Engineer: A lone phenylalanine sits among the aliphatic and charged side chains of this mostly helical site on ribonuclease VapC, from Pseudomonadota. The binder is a nanobody, numbered sequentially rather than by an antibody scheme.

Target: MIAADASSLSSFLAGEEGDDVEKLADALAQDLLRLPPVVVTEILTDPRIGKLAADRIGAIQLLDIEAGYWRRAGETRATLRRRGLKANVADALIAQSCIDHGVALITRDHDFRHFAKHCGLKLA

Starting nanobody: EVQLVESGGGLVQAGGSLGLSCSASGLMSKINFMGWYRQAPGKQREFVARISRDGGTKYADTVKGRFTISRDNAKNTVYLQMNSLKPEDTAVYYCSSFFVTLYVYWGQGTLVTVSS

The predicted pose of the binder on its target:
């Protein structure tokens, strides 16, 4: 299994290139892609997404929320905040989904590097 | 949706060459990538090569330098030239297309057998 955030998914949907888009293609081909639940909301927030893409996003399996997830996400975010590092709530929820399931995250958003360095997030 | 038809599979001796083609028909404007995957008996399907809309290519490490992916936009066809073939290249080769909408379409596969 492997996860992706909205930054890489949006780039794929736009037809952009990049190492993250290549990893997404591979994950789709192997049926290995799973989504943090927050990512579904972030992607579907775009009113221009189109019906086919929205339907596809809704069909991808989610990384289930496990007991204690919400508290752990808050603690993960606090770890970065104590270091003065950028850590918005949505990114912490995404990172925590990946950490809880032991899956790597495909992203082009460099802010996730802080979760990787300090919080046990694996970057793909 | 798109329909993909592979051709060119067959039996070839180790060290030999073989060219595969994949003809695409249908809704071509939404295709982001086209590529090749392969599956040997009892093994997982693995990536071989991919070509983007803009002509960028990517190869699995196991085939770099031996295989070349290319496309002919006028014919809506993607090719895989396989040189210096080895017995471990024996597999069913599948053409794939990746839509910008995150859908993936597959051909029926074509068998390549490399004898020693």
């Amino acid at each position: 299994m492997i996860a992706a955030d909205a930054s890489s998914l949006s780039s794929f949907l736009a037809g952009e290139e990049g190492d993250d888009v290549e990893k997404l293609a591979d994950a789709l081909a192997q049926d290995l892609l799973r989504l943090p639940p927050v990512v579904v909301t972030e992607i579907l927030t775009d009113p221009r997404i189109g019906k086919l893409a929205a339907d596809r996003i809704g069909a991808i399996q989610l990384l289930d929320i496990e007991a204690g997830y919400w508290r752990r996400a808050g603690e993960t975010r606090a770890t970065l905040r104590r270091r003065g590092l950028k850590a918005n709530v949505a990114d912490a929820l995404i990172a925590q989904s990946c950490i809880d399931h032991g899956v790597a995250l495909i992203t082009r958003d460099h802010d996730f590097r802080h979760f990787a360095k300090h919080c046990g997030l694996k970057l793909a | 949706e798109v329909q993909l038809v592979e051709s060119g599979g067959g039996l070839v001796q180790a060290g030999g060459s073989l060219g595969l083609s994949c003809s695409a028909s249908g809704l071509m404007s939404k295709i982001n990538f086209m590529g090749w995957y392969r599956q040997a008996p009892g093994k997982q399907r693995e990536f071989v090569a991919r070509i983007s809309r803009d002509g960028g290519t990517k190869y699995a490490d196991t085939v770099k330098g031996r295989f070349t992916i290319s496309r002919d936009n006028a014919k809506n066809t993607v090719y895989l030239q396989m040189n210096s073939l080895k017995p471990e290249d024996t597999a069913v080769y599948y053409c794939s297309s990746f839509f910008v909408t995150l859908y993936v379409y597959w051909g029926q596969g074509t068998l390549v057998t490399v004898s020693s």

Analyst: That phenylalanine is the target's Phe12. Every structure and outcome here is computed, and none is measured. Each mutation is in the nanobody, and each mutant is compared with the parent, the best design so far.

Engineer: What does N32F do? Asn32, in CDR1, only grazes the target's Phe12 and Gly15.

Analyst: Predicted affinity increases, and this becomes the parent. Phe32 lies against the target's Phe12, Gly15, Glu17 and Val21, so its longer reach probably covers surface that asparagine leaves open.

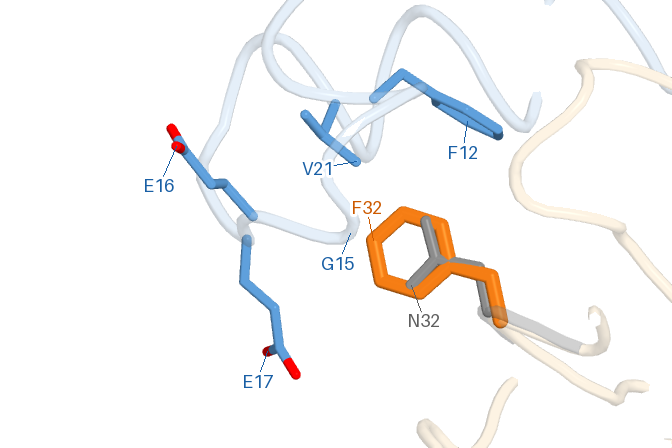
N32F beside target Phe12, Gly15, Glu16, Glu17 and Val21, with the old side chain gray, the new one orange and target residues blue. Dashes in these pictures mark polar contacts in a single prediction; the description keeps to bonds found in a majority of the models.

Engineer: And F32W+Y103L? Phe32 covers that patch, while Tyr103 in CDR3 rests against the target's Leu52 and Arg56 and hydrogen-bonds to the Leu52 backbone.

Analyst: The calculation disfavors the pair. Trp32 loses the target's Glu17, as does the nanobody's Ser52, and Leu103 keeps the packing without the hydrogen bond. Either mutation could be responsible.

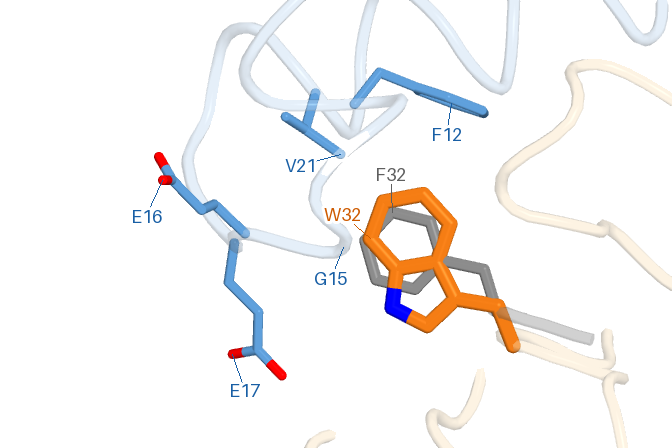
F32W with target Phe12, Gly15, Glu16, Glu17 and Val21.

Engineer: In CDR2, Asp54 sits near the target's Glu17, and Lys58 leans on its Glu22. What about D54G+K58N?

Analyst: Together they are predicted to be beneficial, and both carry forward. Gly54 removes a negative charge beside Glu17, and Asn58 hydrogen-bonds to Glu22. Relief of repulsion is a plausible reason, though neither mutation is isolated.

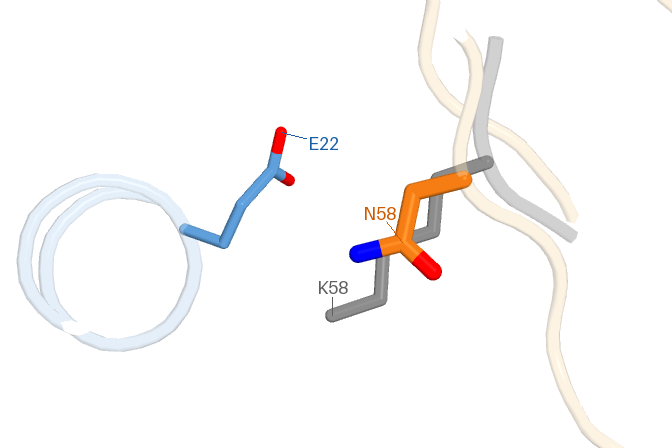
K58N with target Glu22.

Engineer: Phe98 in CDR3 covers the target's Ala25 and Ala29. How does F98G fare?

Analyst: Predicted affinity decreases. Gly98 makes no lasting contact, and the nanobody's Phe33 slips off the target's Val21 and Glu22. Removing the side chain probably leaves a gap against the helix.

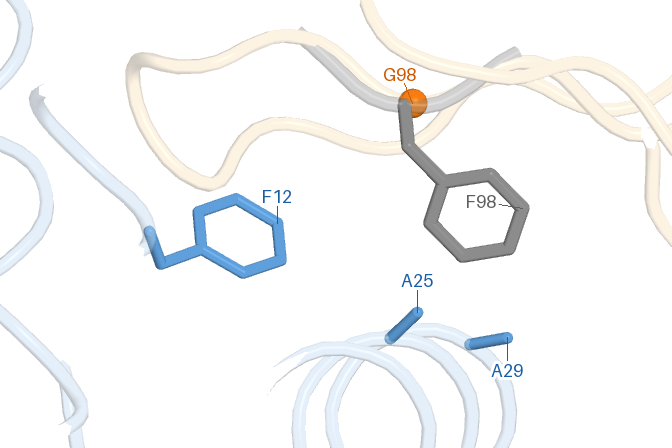
F98G with target Phe12, Ala25 and Ala29.

Engineer: What about L102V? Leu102 in CDR3 nestles among the target's Leu9, Phe12, Leu13, Leu28 and Ile57, with a backbone hydrogen bond to Arg56.

Analyst: Predicted affinity decreases sharply. Val102 keeps that bond but no longer reaches Leu9 or Ile57, and the nanobody's Tyr103 loses its hydrogen bond. Valine seems too short to fill this hydrophobic pocket.

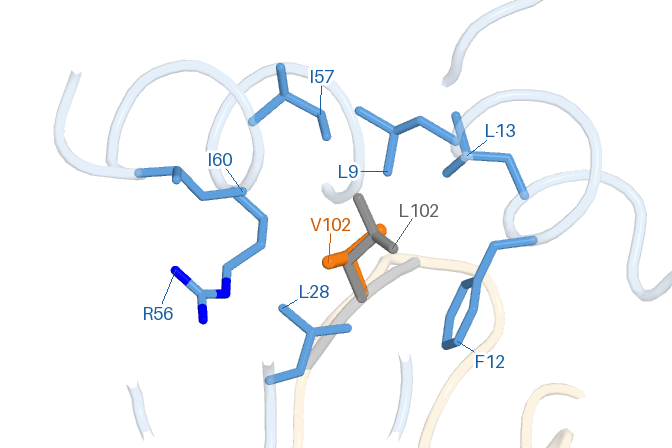
L102V with target Leu9, Phe12, Leu13, Leu28, Arg56, Ile57 and Ile60.

Engineer: Then R50V+L102F? Leu102 occupies that pocket. Arg50 in CDR2 binds the target's Glu22 through a salt bridge and a backbone hydrogen bond, and touches Ala25.

Analyst: This mutant is strongly disfavored by the calculation. No reliable binding mode emerges, so there are no new contacts to read. Losing the salt bridge, crowding the pocket, or both could explain it.

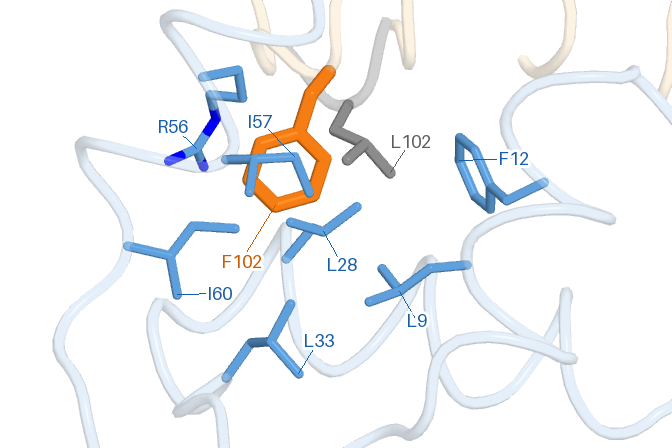
L102F, laid onto the parent's pose, with target Leu9, Phe12, Leu28, Leu33, Arg56, Ile57 and Ile60.

Engineer: How about F32L+L102V? Phe32 spans the target's Phe12, Val21 and the Gly15 to Glu17 loop, and Leu102 is in its pocket.

Analyst: The combination is predicted to be highly deleterious. Leu32 retains only Phe12 and Gly15, and Val102 misses Leu9 and Leu13. L102V alone already causes a large predicted loss, so this says little about Leu32.

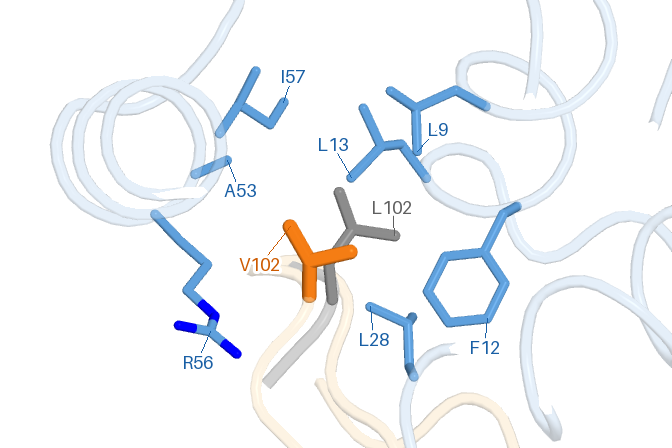
L102V with target Leu9, Phe12, Leu13, Leu28, Ala53, Arg56 and Ile57.

Engineer: The nanobody's Ser52 hydrogen-bonds to the target's Glu17, and its Thr101 touches the target's Leu52 and Ala53. What happens with S52K+T101N?

Analyst: Predicted affinity decreases. Lys52 gains a salt bridge to Glu22 but gives up the Glu17 hydrogen bond, and Asn101 keeps only Ala53. The nanobody's Phe32 and Phe33 also shed contacts. These losses may outweigh the new charge pair.

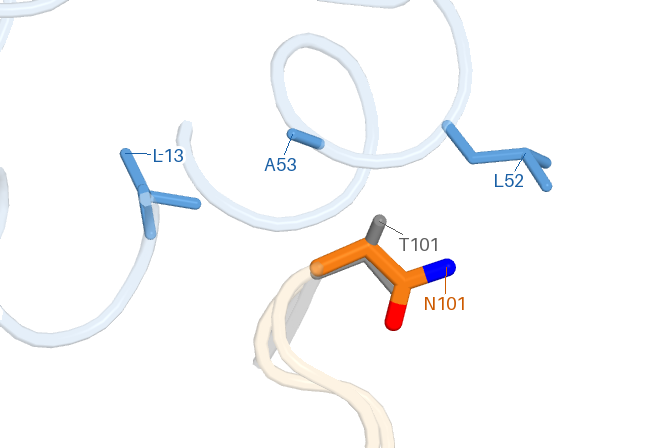
T101N with target Leu13, Leu52 and Ala53.

Engineer: And F98V+F99L in CDR3? Phe98 lies over the target's Ala25 and Ala29, while Phe99 just brushes its Phe12.

Analyst: The calculation favors this mutant, which becomes the parent. Val98 meets the target's Phe12 and Leu28 instead, and Leu99 stays peripheral. The nanobody's Phe33 now reaches Phe12 too. A compact side chain at 98 may let the surfaces settle together without the gap glycine leaves, but Leu99 could share the credit.

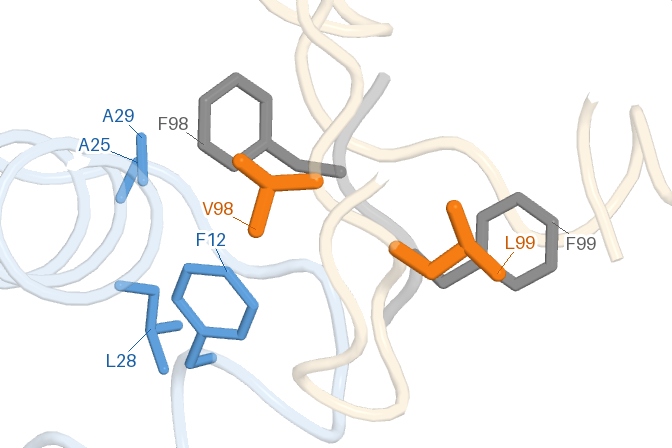
F98V+F99L with target Phe12, Ala25, Leu28 and Ala29.

Engineer: Does Y103F matter? Tyr103 contacts the target's Leu52 and Arg56 and hydrogen-bonds to the Leu52 backbone.

Analyst: It is predicted to be neutral, so the parent keeps tyrosine. Phe103 preserves the packing without the hydrogen bond, which suggests that the hydroxyl adds little.

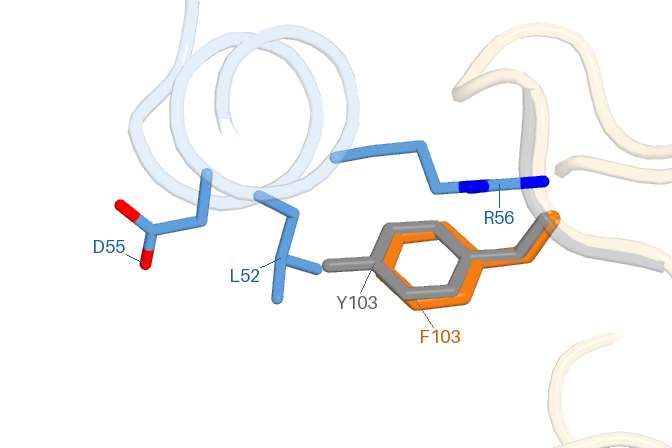
Y103F with target Leu52, Asp55 and Arg56.

Engineer: What of F32Y+F33L in CDR1? Both rings touch the target's Phe12 and Val21. Phe32 also meets Gly15, and Phe33 meets Glu22 and Ala25.

Analyst: These are predicted to be deleterious together. Tyr32 keeps its packing and adds a hydrogen bond to the target's Glu16 backbone, but Leu33 holds only Phe12. Lost coverage at 33 is the likelier cause, though the pair cannot establish that.

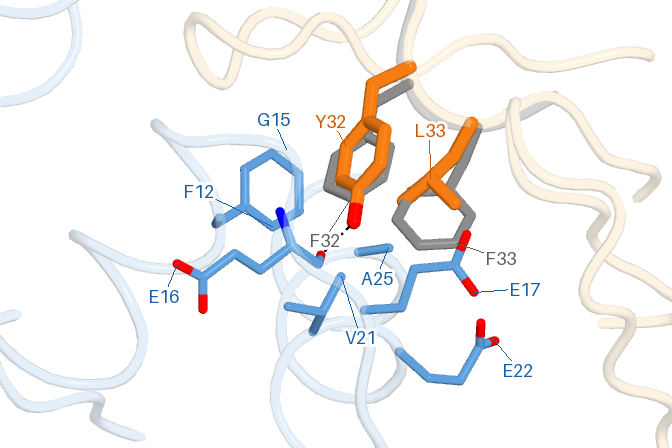
F32Y+F33L with target Phe12, Gly15, Glu16, Glu17, Val21, Glu22 and Ala25.

Engineer: And F33H alone, replacing the ring that touches the target's Phe12, Val21, Glu22 and Ala25?

Analyst: Predicted affinity decreases. His33 hydrogen-bonds to Glu22 and keeps Ala25, but loses Phe12 and Val21. The polar bond apparently cannot replace that hydrophobic contact.

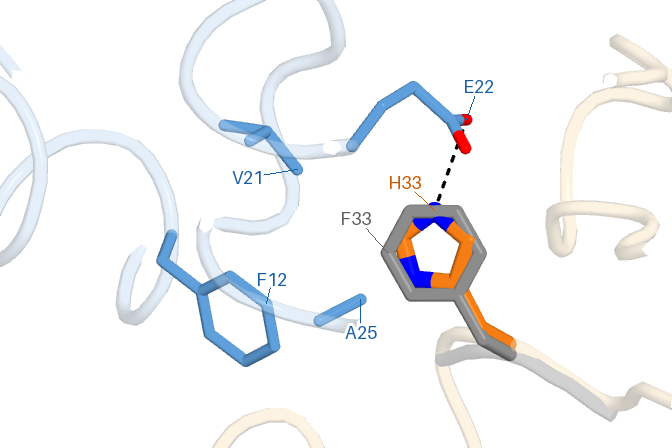
F33H with target Phe12, Val21, Glu22 and Ala25.

Engineer: What about Y103F+V104I in CDR3? Tyr103 sits against the target's Leu52 and Arg56, and Val104 against its Leu28 and Ala29.

Analyst: The pair is disfavored by the calculation. Phe103 packs as before, minus the hydrogen bond, while Ile104 and the nanobody's Val98 both lose Leu28. Since Y103F alone is predicted to be neutral, isoleucine's extra bulk probably disturbs the fit.

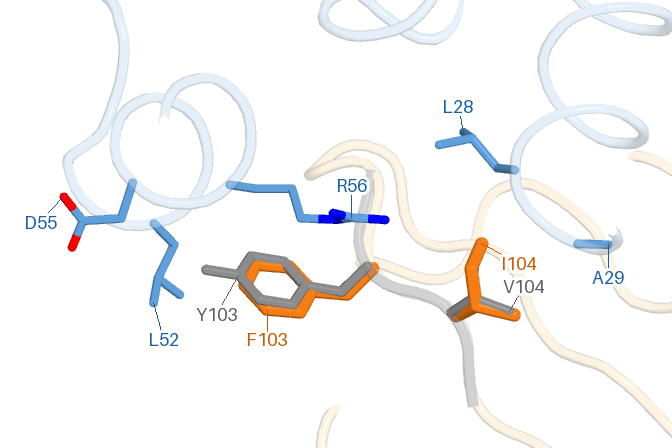
Y103F+V104I with target Leu28, Ala29, Leu52, Asp55 and Arg56.

Engineer: Arg53 in CDR2 skims the target's Gly15 and Glu17. What does R53Y do?

Analyst: Predicted affinity is essentially unchanged, and the parent stands. Tyr53 makes no persistent contact, so this position probably lies too far out to contribute much.

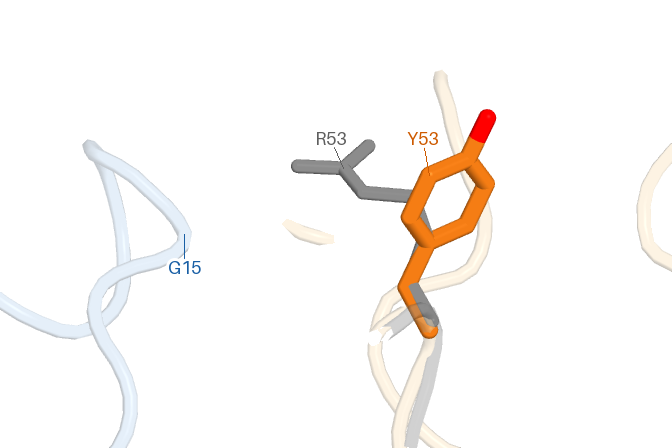
R53Y with target Gly15.

Engineer: How does F32Q+V100L fare? Phe32 contacts the target's Phe12, Gly15 and Val21, while Val100 in CDR3 lightly touches its Phe12, Leu13 and Gly15.

Analyst: The mutant is predicted to be neutral and is not carried forward. Gln32 only brushes the target's Gly15 to Glu17 loop, and Leu100 remains marginal. The contacts don't explain why losing the ring costs so little. Leu100 might compensate, but an aromatic at 32 does not look indispensable.

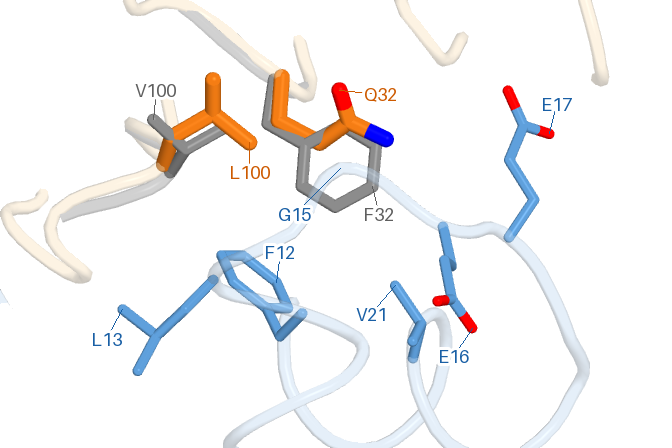
F32Q+V100L with target Phe12, Leu13, Gly15, Glu16, Glu17 and Val21.

Engineer: And L102D? Leu102 is surrounded by the target's Leu9, Phe12, Leu13, Leu28, Arg56 and Ile57.

Analyst: Predicted affinity decreases steeply, and the complex can no longer be modelled with confidence. Burying a carboxylate among hydrophobic side chains is probably too costly, even with Arg56 nearby.

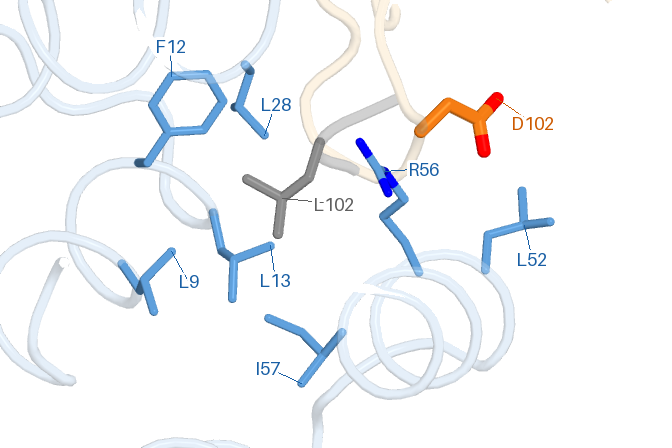
L102D, laid onto the parent's pose, with target Leu9, Phe12, Leu13, Leu28, Leu52, Arg56 and Ile57.

Engineer: What happens with F33S, given that Phe33 spans the target's Phe12, Val21, Glu22 and Ala25?

Analyst: It is predicted to be severely deleterious. Ser33 scarcely reaches Ala25, and the nanobody's Ser52 and Gly54 lose their hydrogen bonds to the target's Glu17. Taken with the histidine and leucine mutants, this suggests that the spot needs a broad nonpolar ring.

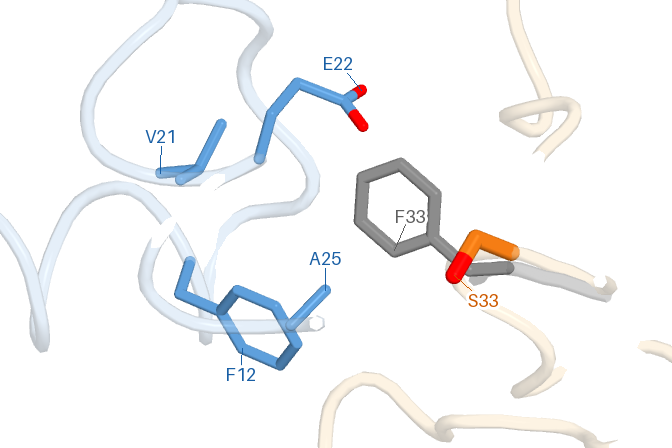
F33S with target Phe12, Val21, Glu22 and Ala25.

Engineer: And L99Y? Leu99 has only a glancing contact with the target's Phe12.

Analyst: The calculation disfavors it. Tyr99 touches Phe12 just as lightly, so the contacts offer no explanation.

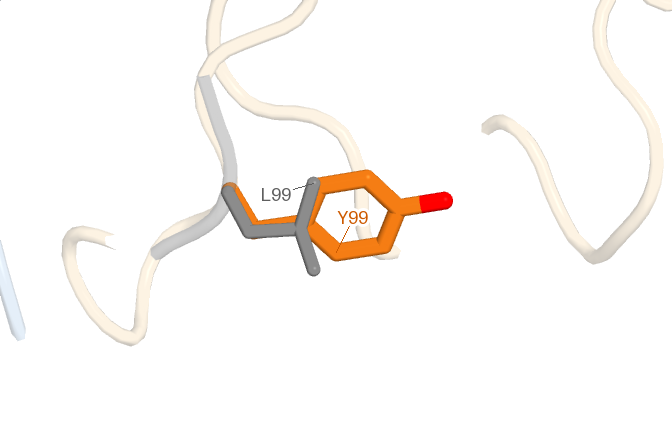
L99Y, with no target residue close enough to be drawn.

Engineer: Which design is best overall?

Analyst: The one carrying N32F+D54G+K58N+F98V+F99L. Its predicted affinity is far above that of the starting nanobody, and its interface is modelled with confidence.

Final nanobody: EVQLVESGGGLVQAGGSLGLSCSASGLMSKIFFMGWYRQAPGKQREFVARISRGGGTNYADTVKGRFTISRDNAKNTVYLQMNSLKPEDTAVYYCSSVLVTLYVYWGQGTLVTVSS

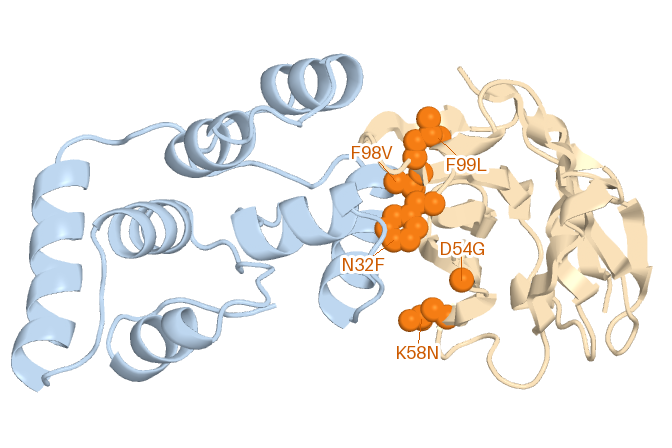
The final complex, with the target pale blue, the nanobody pale orange and the side chains that differ from the start as orange spheres.

Engineer: So what does this target want from a binder?

Analyst: Above all, the predictions favor leucine at nanobody position 102, filling the pocket of the target's Leu9, Phe12, Leu13, Leu28 and Ile57, and phenylalanine at 33, covering its Phe12, Val21 and Ala25. Around these anchors they favor valines at 98 and 104 against the target's Leu28, with Leu99 accompanying Val98. Phenylalanine is favored over asparagine at 32, though a ring may not be essential there. Position 103 accepts tyrosine or phenylalanine, and 53 appears tolerant.

At the acidic edge, the favored design pairs Arg50 with the target's Glu22 and Asp26, and hydrogen-bonds Ser52 and Gly54 to its Glu17, although none of these is isolated by a single mutation. The predictions argue against a shorter or charged side chain at 102, a small or polar one at 33, glycine at 98, tyrosine at 99, and probably extra bulk at 104 or an acid at 54. Where a mutant trades hydrophobic packing for a new hydrogen bond or salt bridge, the calculation prefers the packing.